Our target was the sulfur carrier subunit of molybdopterin synthase from Alphaproteobacteria, a small protein involved in making the molybdenum cofactor. The site was a largely hydrophobic patch of its strands, bordered by loops bearing arginines and prolines.

Here is the target sequence: MNLKYFAWIAEIIDKREESLEIPSGIETIGQLIDYLSSIDEAYKKAFEKRKSIKFAVNRVLVNENELISKADEVAFFPPMTGG

And here is the starting design, a helical minibinder of 94 residues: SEFGVLDQILAAEDPDRMMALAEKLQGLLDPKKEKQRHAIKTLGGFAGVALELKEAAEAGDKKKEANKKEDVDFYKAVLKNLMAEIRAEIEANQ

Structure prediction before any mutation:
């Protein structure tokens, strides 16, 4: 799965993108966030502000319930400056 | 039209022009429509990263400038897809 991080999210995680193998049983963006938050403090810190984060699957804006697959590009970006 | 302004945003390379066009498109959208409200908010983020791109270029910070160009291109791609959904929704209601 290809993961991309933008703006302050990339700064906290200290990555702009990565290719990561995701465990079976992770099917939604919300579950992906929980998994990432469990494996590294940088992800946990970034996703403490998850209400201020928008999600895109293959550059299409989605919510946390969106289904994902290992072939997808999943992006995390803020919706607006200061908002 | 809002779709003409989108085309100008997608072609824009100057941050000041990006910010002006973002404001213009926001004024053409209806915040009472869910997808259009998402586009208004995404345009705010786009204008924000355009300002940061301008500031990075003025500071001579080449790494930050390259990162902000990637952010700008990402926001353009998201806006393009979201505006296509809005167009389809408008046409379905005609």
């Amino acid at each position: 799965m290809n993961l991309k991080y933008f703006a302050w999210i990339a700064e906290i995680i200290d990555k702009r993108e990565e290719s990561l193998e995701i465990p079976s049983g992770i099917e939604t963006i919300g579950q992906l966030i929980d998994y990432l938050s469990s494996i590294d403090e940088a992800y946990k810190k970034a996703f403490e502000k998850r209400k201020s984060i928008k999600f895109a699957v293959n550059r299409v804006l989605v919510n946390e319930n969106e289904l994902i697959s290992k072939a997808d590009e999943v992006a995390f970006f803020p919706p607006m400056t200061g908002g | 039209s809002e779709f003409g302004v989108l085309d100008q945003i997608l072609a824009a390379e100057d941050p000041d022009r990006m910010m002006a066009l973002a404001e213009k498109l926001q004024g053409l959208l209806d915040p009472k429509k869910e997808k259009q409200r998402h586009a208004i908010k995404t345009l705010g983020g786009f204008a924000g990263v355009a300002l940061e791109l301008k500031e990075a270029a003025e500071a001579g910070d080449k790494k930050k400038e390259a990162n902000k160009k990637e952010d700008v291109d990402f926001y353009k791609a998201v806006l393009k897809n979201l505006m296509a959904e809005i167009r389809a929704e408008i046409e379905a209601n005609q």

All the structures and binding outcomes here were computed, not measured.

At the start, the binder's helix 4 made most of the contacts. Its Phe74, Tyr75 and Val78 gathered around the target's Phe77, while its Glu70 and Asp71 paired with the target's Arg16. From helix 3, His38 and Gly45 reached the target too. Every swap was made in the binder, and each mutant was built on and compared with the best design so far, which I'll call the reference.

## Mutant 1: positions 42 and 68

We began with Thr42 to Ile and Lys68 to Arg. The threonine had only grazed the target's Pro79, and the lysine its Ala7. The prediction was greatly improved binding, and this mutant became the reference.

Ile42 now rested against the target's Leu61 and Phe77, and binder His38 gained a hydrogen bond to target Lys54. Arg68 sat near the like charge of target Arg16. Better hydrophobic packing seemed the likelier explanation, though the swaps weren't tested separately.

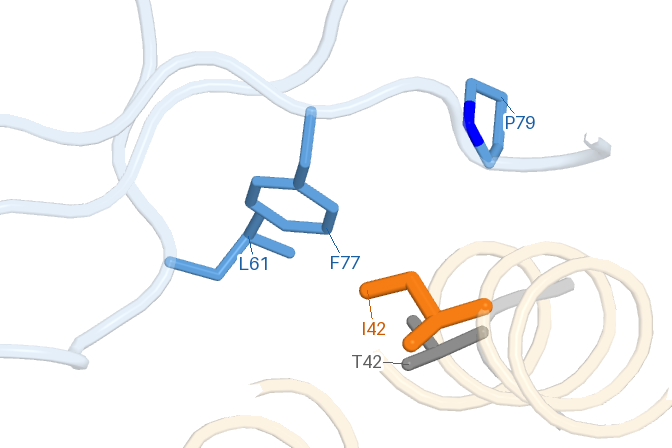
Thr42 to Ile, with the old side chain gray, the new one orange, and target Leu61, Phe77 and Pro79 blue. In every panel, a dashed line is a polar contact in that particular model; only those that persist from model to model count as bonds in the text.

## Mutant 2: positions 52 and 71

Next came Glu52 to Tyr, on helix 3, and Asp71 to Met. Glu52 had brushed the target's Thr81, while Asp71 lay against its Phe6 and formed a salt bridge with its Arg16. This mutant lost a great deal of predicted affinity.

It couldn't be placed reliably on the target, so blaming the missing salt bridge was only a guess.

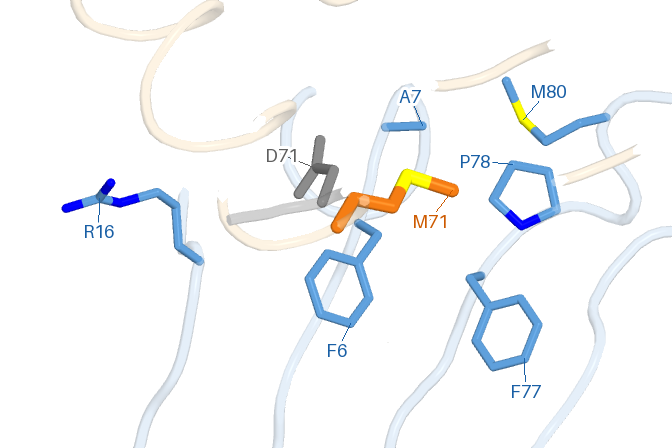
Asp71 to Met, with target residues including Phe6, Ala7 and Arg16.

## Mutant 3: positions 38 and 71

Here Asp71 to Gln was paired with His38 to Lys, whose histidine had contacted the target's Lys54 and Leu61. After these swaps, the computed affinity was far lower.

Both new residues kept their packing, but the links to target Lys54 and Arg16 disappeared, as did hydrogen bonds from binder Gly45, Asn67 and Tyr75 to the target's backbone. Removing an acid and adding a base probably suited those positive partners poorly.

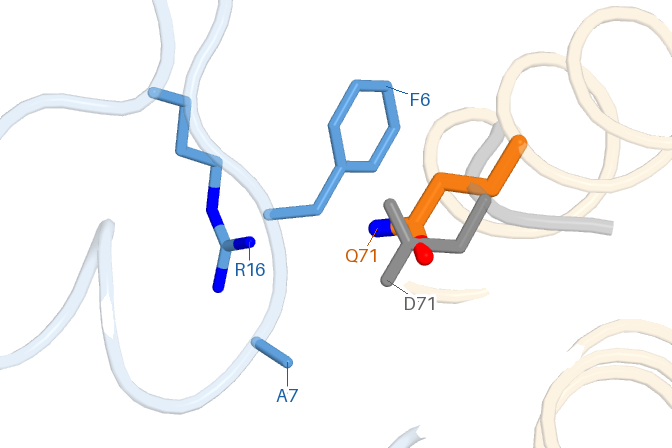
Asp71 to Gln, beside target Phe6, Ala7 and Arg16.

## Mutant 4: position 71

What about Asp71 to Asn alone, a neutral residue of nearly the same shape facing target Arg16? Introduced into the reference, it produced a loss in predicted binding.

Asn71 still touched the target's Phe6, but the salt bridge was gone, and binder Asn67 also let go of Arg16. That pointed to the negative charge itself as important.

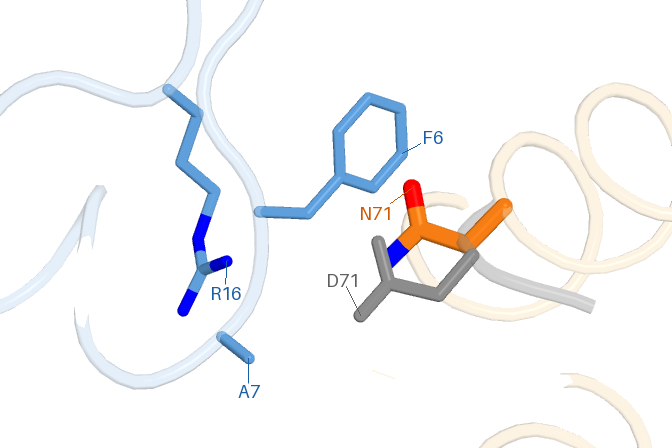
Asp71 to Asn, beside target Phe6, Ala7 and Arg16.

## Mutant 5: positions 70 and 75

Then we had Glu70 to Gln and Tyr75 to Val. The glutamate had paired with target Arg16; the tyrosine had leaned on target Phe77 and hydrogen-bonded to the backbone of target Pro78. The modelled grip was much looser than before.

Gln70 held Arg16 by a hydrogen bond only, and Val75 made no lasting contact, presumably being too short. Either loss could have been responsible.

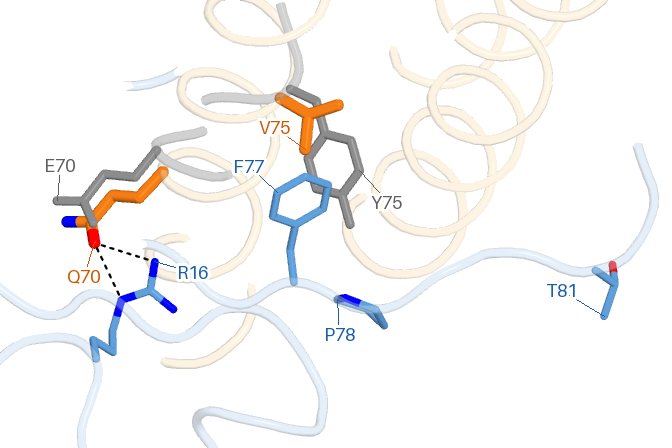
Glu70 to Gln and Tyr75 to Val, with target Arg16, Phe77, Pro78 and Thr81.

## Mutant 6: positions 67 and 74

This mutant combined Asn67 to Lys with Phe74 to Leu, both on helix 4. Asn67 had met target Arg16 through packing and a backbone hydrogen bond, and Phe74 had nestled among the target's Phe6, Arg59, Ala75 and Phe77. The swaps sharply weakened predicted binding.

No trustworthy complex emerged. Lysine may have repelled Arg16, and leucine may have underfilled the ring's space.

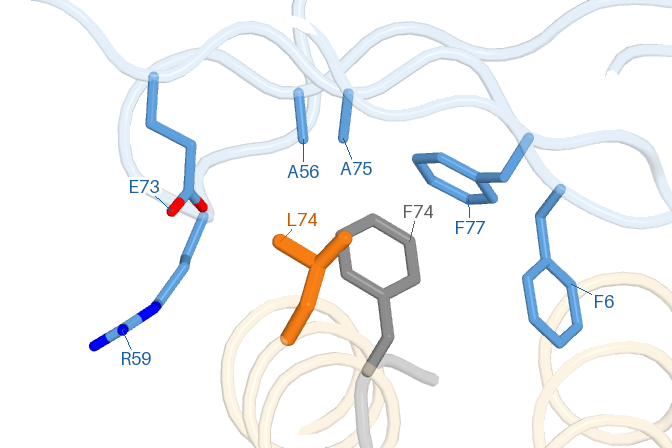
Phe74 to Leu, among target residues including Phe6, Arg59, Ala75 and Phe77.

## Mutant 7: positions 74 and 78

Phe74 to Ala changed that same ring, alongside Val78 to Glu, where the valine had touched target Arg59. The calculation returned severely impaired binding.

The binder's placement was uncertain. You might have expected glutamate to pair with Arg59, but losing the ring and putting a charge beside a hydrophobic patch plausibly outweighed any attraction.

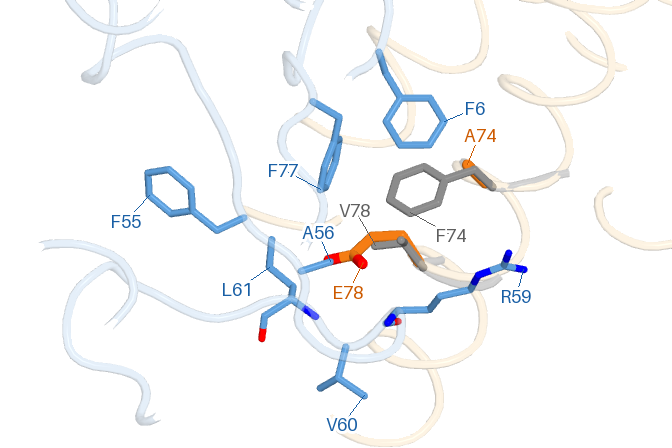
Phe74 to Ala and Val78 to Glu, overlaid on the reference's pose, near target Phe6, Arg59, Leu61 and Phe77.

## Mutant 8: positions 38 and 41

Over on helix 3, the swaps were His38 to Asn and Lys41 to Glu. His38 had contacted the target's Lys54 and Leu61, while Lys41 skimmed its Pro79 and Met80. This mutant gained predicted affinity and became the reference.

Asn38 preserved the histidine's contacts, and Glu41 formed a salt bridge with target Lys54. Charge matching may have helped, but so may the smaller residue at 38.

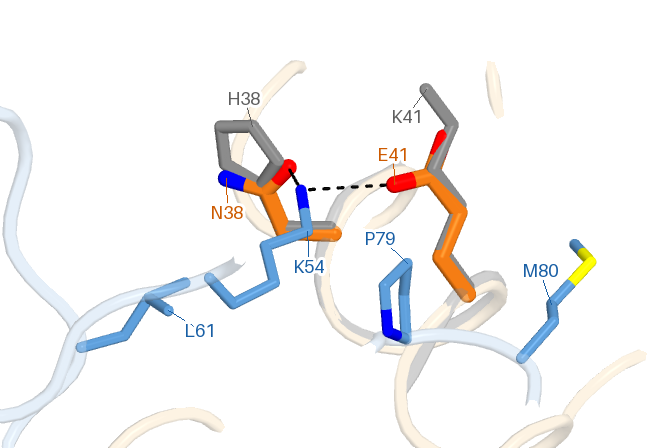
His38 to Asn and Lys41 to Glu, with target Lys54, Leu61, Pro79 and Met80.

## Mutant 9: positions 67 and 69

Back on helix 4, Asn67 to Asp came with Lys69 to Val. The asparagine had lain against target Arg16, and the lysine had no regular partner on the target. Afterwards, the expected affinity was about the same, so the reference stood.

Asp67 kept the old contacts and added a salt bridge to Arg16, with no evident benefit. Val69 stayed out of the interface.

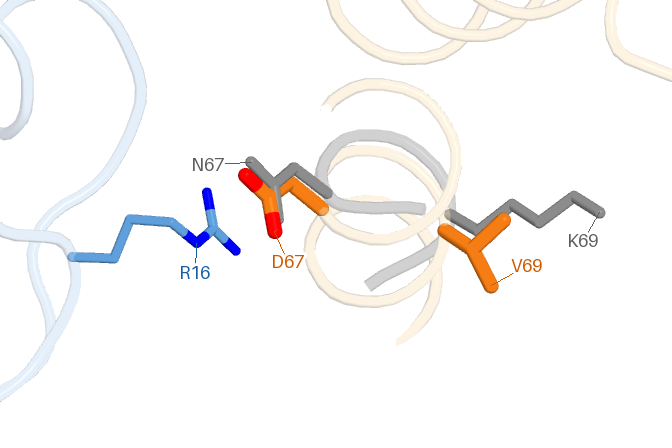
Asn67 to Asp and Lys69 to Val, with target Arg16.

## Mutant 10: positions 67 and 73

Asn67 to Asp appeared again, now with Asp73 to Arg, whose aspartate had just reached target Arg59. Put into the reference, the pair produced essentially no net change in predicted binding and wasn't kept.

Asp67 again bridged to target Arg16, and Arg73 made no persistent contact, suggesting that position 73 was peripheral.

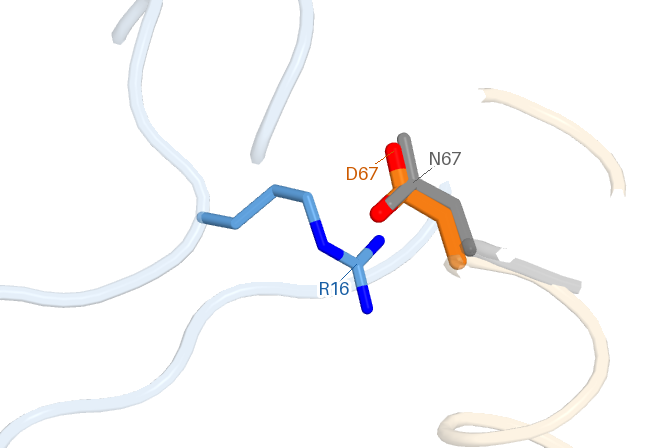
Asn67 to Asp, beside target Arg16.

## Mutant 11: position 67

Then Asn67 to Asp, facing target Arg16, was tried by itself. The modelled grip was hardly tighter or looser than before, and the reference stayed.

The salt bridge formed again, with no second swap to mask a gain. Perhaps Arg16, already served by the binder's Glu70 and Asp71, had little use for another acid.

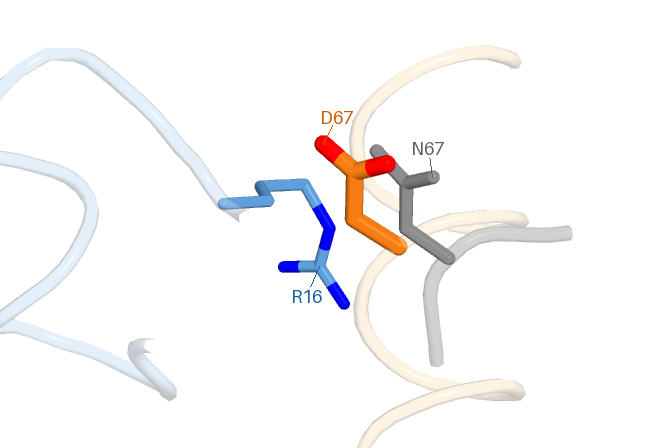
Asn67 to Asp alone, with target Arg16.

## Mutant 12: positions 44 and 78

Next were Gly44 to Tyr, on helix 3, and Val78 to His. The glycine had lightly touched the target's Met80, and the valine sat against its Arg59 and Phe77. These swaps greatly weakened computed binding.

There was no dependable arrangement to inspect. Either ring might have crowded the interface.

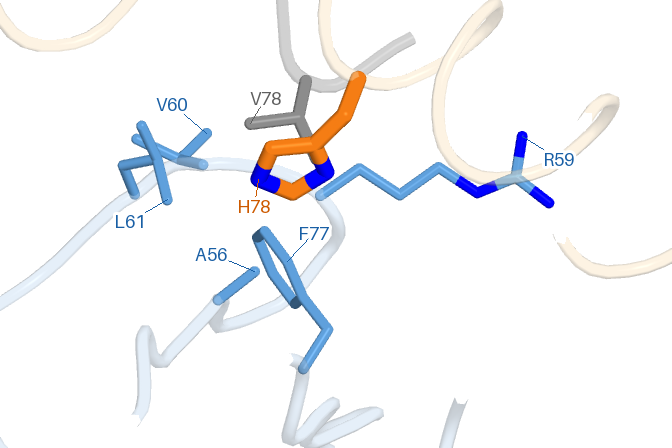
Val78 to His, with target residues including Arg59, Leu61 and Phe77.

## Mutant 13: positions 42 and 77

Ile42 to Ala was combined with Ala77 to Leu, on the binder's helix 4. The isoleucine had covered the target's Leu61 and Phe77, and the alanine had touched its Arg59. The prediction came back as much poorer binding.

Ala42 lost steady contact with the target. Leu77 still met Arg59, but binder Phe74 and Val78 no longer did, although binder Asp71 gained a hydrogen bond to target Ala7's backbone. A gap at 42 was a likely cost, and the leucine may have disturbed its neighbours.

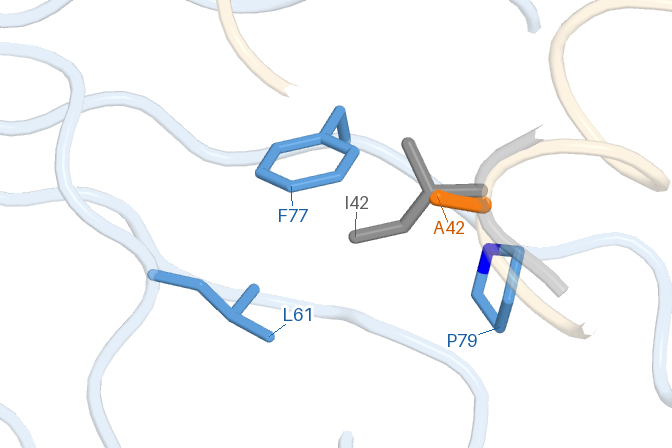
Ile42 to Ala, with target Leu61, Phe77 and Pro79.

## Mutant 14: position 18

Met18 to Gln took us to helix 2, where the methionine had no stable contact with the target. The mutant roughly kept its predicted affinity and wasn't carried forward.

Gln18 found no partner either, presumably lying too far from the interface to matter.

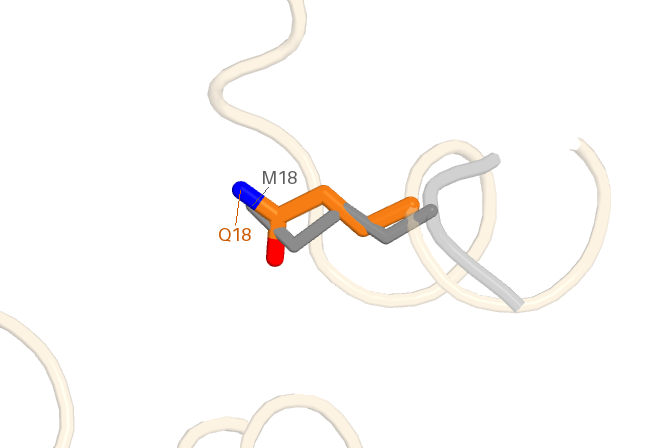
Met18 to Gln, with no target residue near enough to draw.

## Mutant 15: positions 74 and 77

Now Ala77 to Leu came with Phe74 to Ile. Both old residues had touched the target's Arg59, and the ring also its Phe6, Ala75 and Phe77. After the swaps, computed affinity was lower.

Leu77 stayed against Arg59, but Ile74 reached only the target's Phe6 and Ala75. New contacts from binder Ile42 to target Lys54, and binder Asp71 to target Ala7, didn't compensate. The ring's breadth probably mattered, though leucine could have shared the blame.

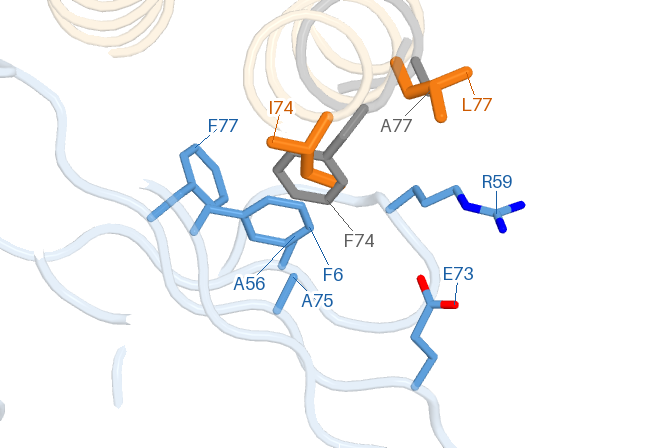
Phe74 to Ile and Ala77 to Leu, near target Phe6, Arg59, Ala75 and Phe77.

## Mutant 16: positions 41 and 75

Here the swaps were Glu41 to Gln and Tyr75 to Phe. Glu41 had paired with the target's Lys54, and Tyr75 had engaged its Phe77 and the backbone of its Pro78. In the reference, they produced a large loss in predicted binding.

Gln41 merely brushed the target. Phe75 still packed against target Phe77 but had no hydroxyl to offer Pro78. Either missing polar link might have explained the drop.

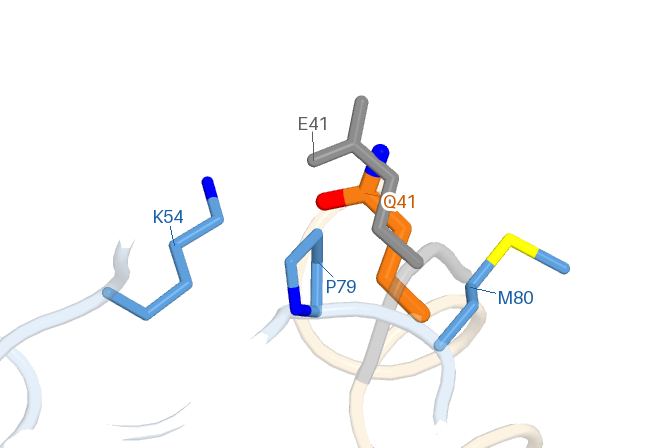
Glu41 to Gln, with target Lys54, Pro79 and Met80.

## Mutant 17: positions 41 and 70

Glu41 to Lys and Glu70 to Asp changed the salt-bridge partners of target Lys54 and Arg16, respectively. The predicted grip was about as tight as before, and the reference stood.

Asp70 kept its bridge, Lys41 faced the like charge of Lys54, and binder Asp71 gained a hydrogen bond to target Ala7's backbone. Unless these changes offset one another, the bridge from 41 was dispensable, which made the tyrosine's hydroxyl the stronger suspect in the previous mutant.

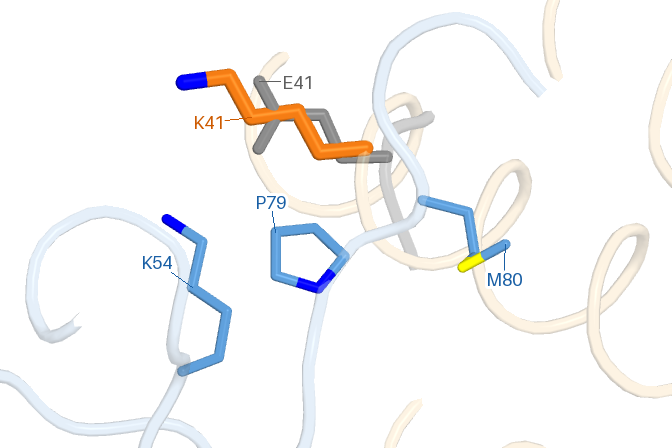
Glu41 to Lys, with target Lys54, Pro79 and Met80.

## Mutant 18: positions 38 and 44

Then came Asn38 to Gln and Gly44 to Val. The asparagine had hydrogen-bonded to the target's Lys54 and touched its Leu61; the glycine had grazed its Met80. Together the swaps weakened modelled binding.

Gln38 kept Leu61 but lost the hydrogen bond. Val44 settled against Met80, while binder Ile42 came away from Leu61. The added bulk may have nudged helix 3 out of position.

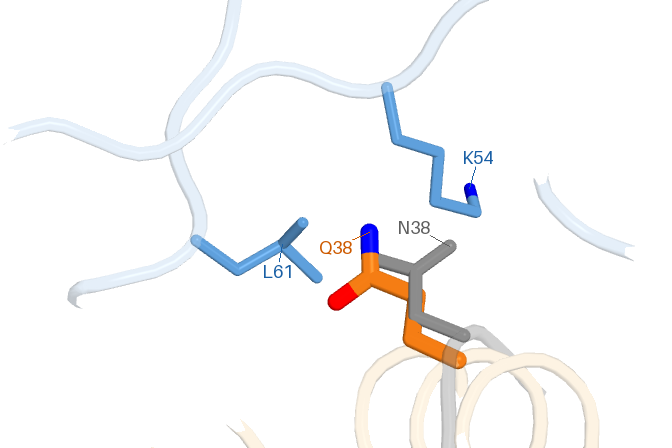
Asn38 to Gln, with target Lys54 and Leu61.

## Mutant 19: position 67

Asn67 to Trp replaced a residue whose only target partner had been Arg16. The prediction was improved binding, and this mutant became the reference.

Trp67 gave up the backbone hydrogen bond but spread across the target's Ala10, Glu11, Asp14, Lys15 and Arg16. Binder Lys63 gained a salt bridge to target Asp14, and binder Arg68 and Asp71 both engaged target Ala7. The broad ring probably helped by covering surface that neither asparagine nor aspartate could reach.

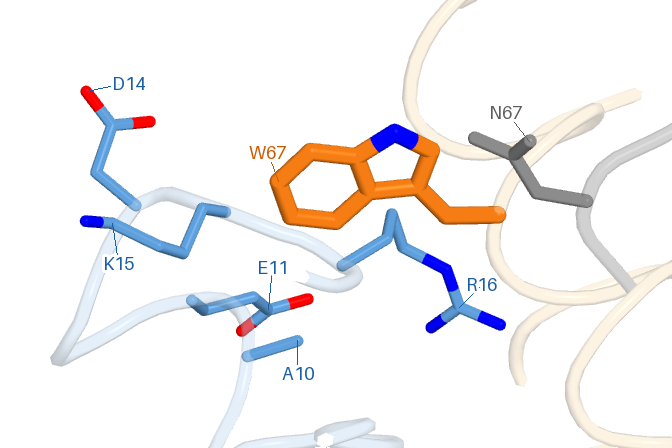
Asn67 to Trp, with target Ala10, Glu11, Asp14, Lys15 and Arg16.

## What this target wanted

That mutant was the best overall, predicted to bind far better than the start. It carried Thr42 to Ile, Lys68 to Arg, His38 to Asn, Lys41 to Glu and Asn67 to Trp.

Here is its sequence: SEFGVLDQILAAEDPDRMMALAEKLQGLLDPKKEKQRNAIEILGGFAGVALELKEAAEAGDKKKEAWRKEDVDFYKAVLKNLMAEIRAEIEANQ

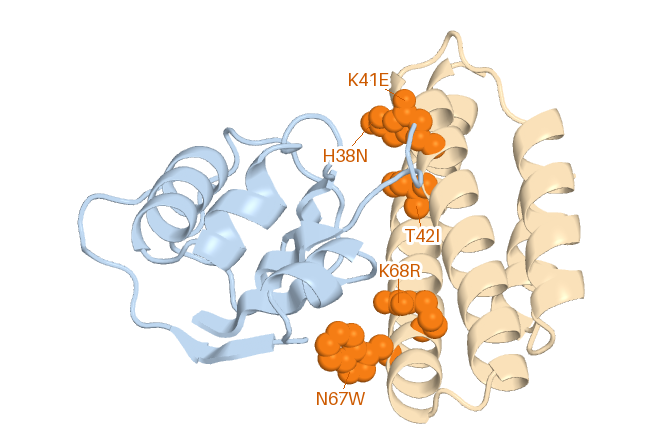
The final complex, with the target pale blue, the binder pale orange, and side chains that differ from the start as orange spheres.

So what did the predictions favor? At the centre, they favored fitted hydrophobic side chains: the binder's Ile42, Phe74 and Val78 over the target's Phe6, Leu61 and Phe77. They also favored a tyrosine at binder position 75, able to both pack and hydrogen-bond, and a residue at 38 that could hydrogen-bond to target Lys54. All of that was inferred from paired swaps. The binder's Gly45 and Asn81 bonded to the target's backbone but were never varied.

The cleanest lessons came from single swaps: keep a negative charge at binder position 71, facing target Arg16, and put a broad aromatic ring at 67. An extra salt bridge from 67 added nothing evident, and the one from 41 appeared optional.

What the predictions disfavored were mutants that neutralized the acids facing Arg16, shrank the binder's side chains at 42 or 74, dropped the hydroxyl at 75, added bulk at 44 or 77, or put a polar residue at 78.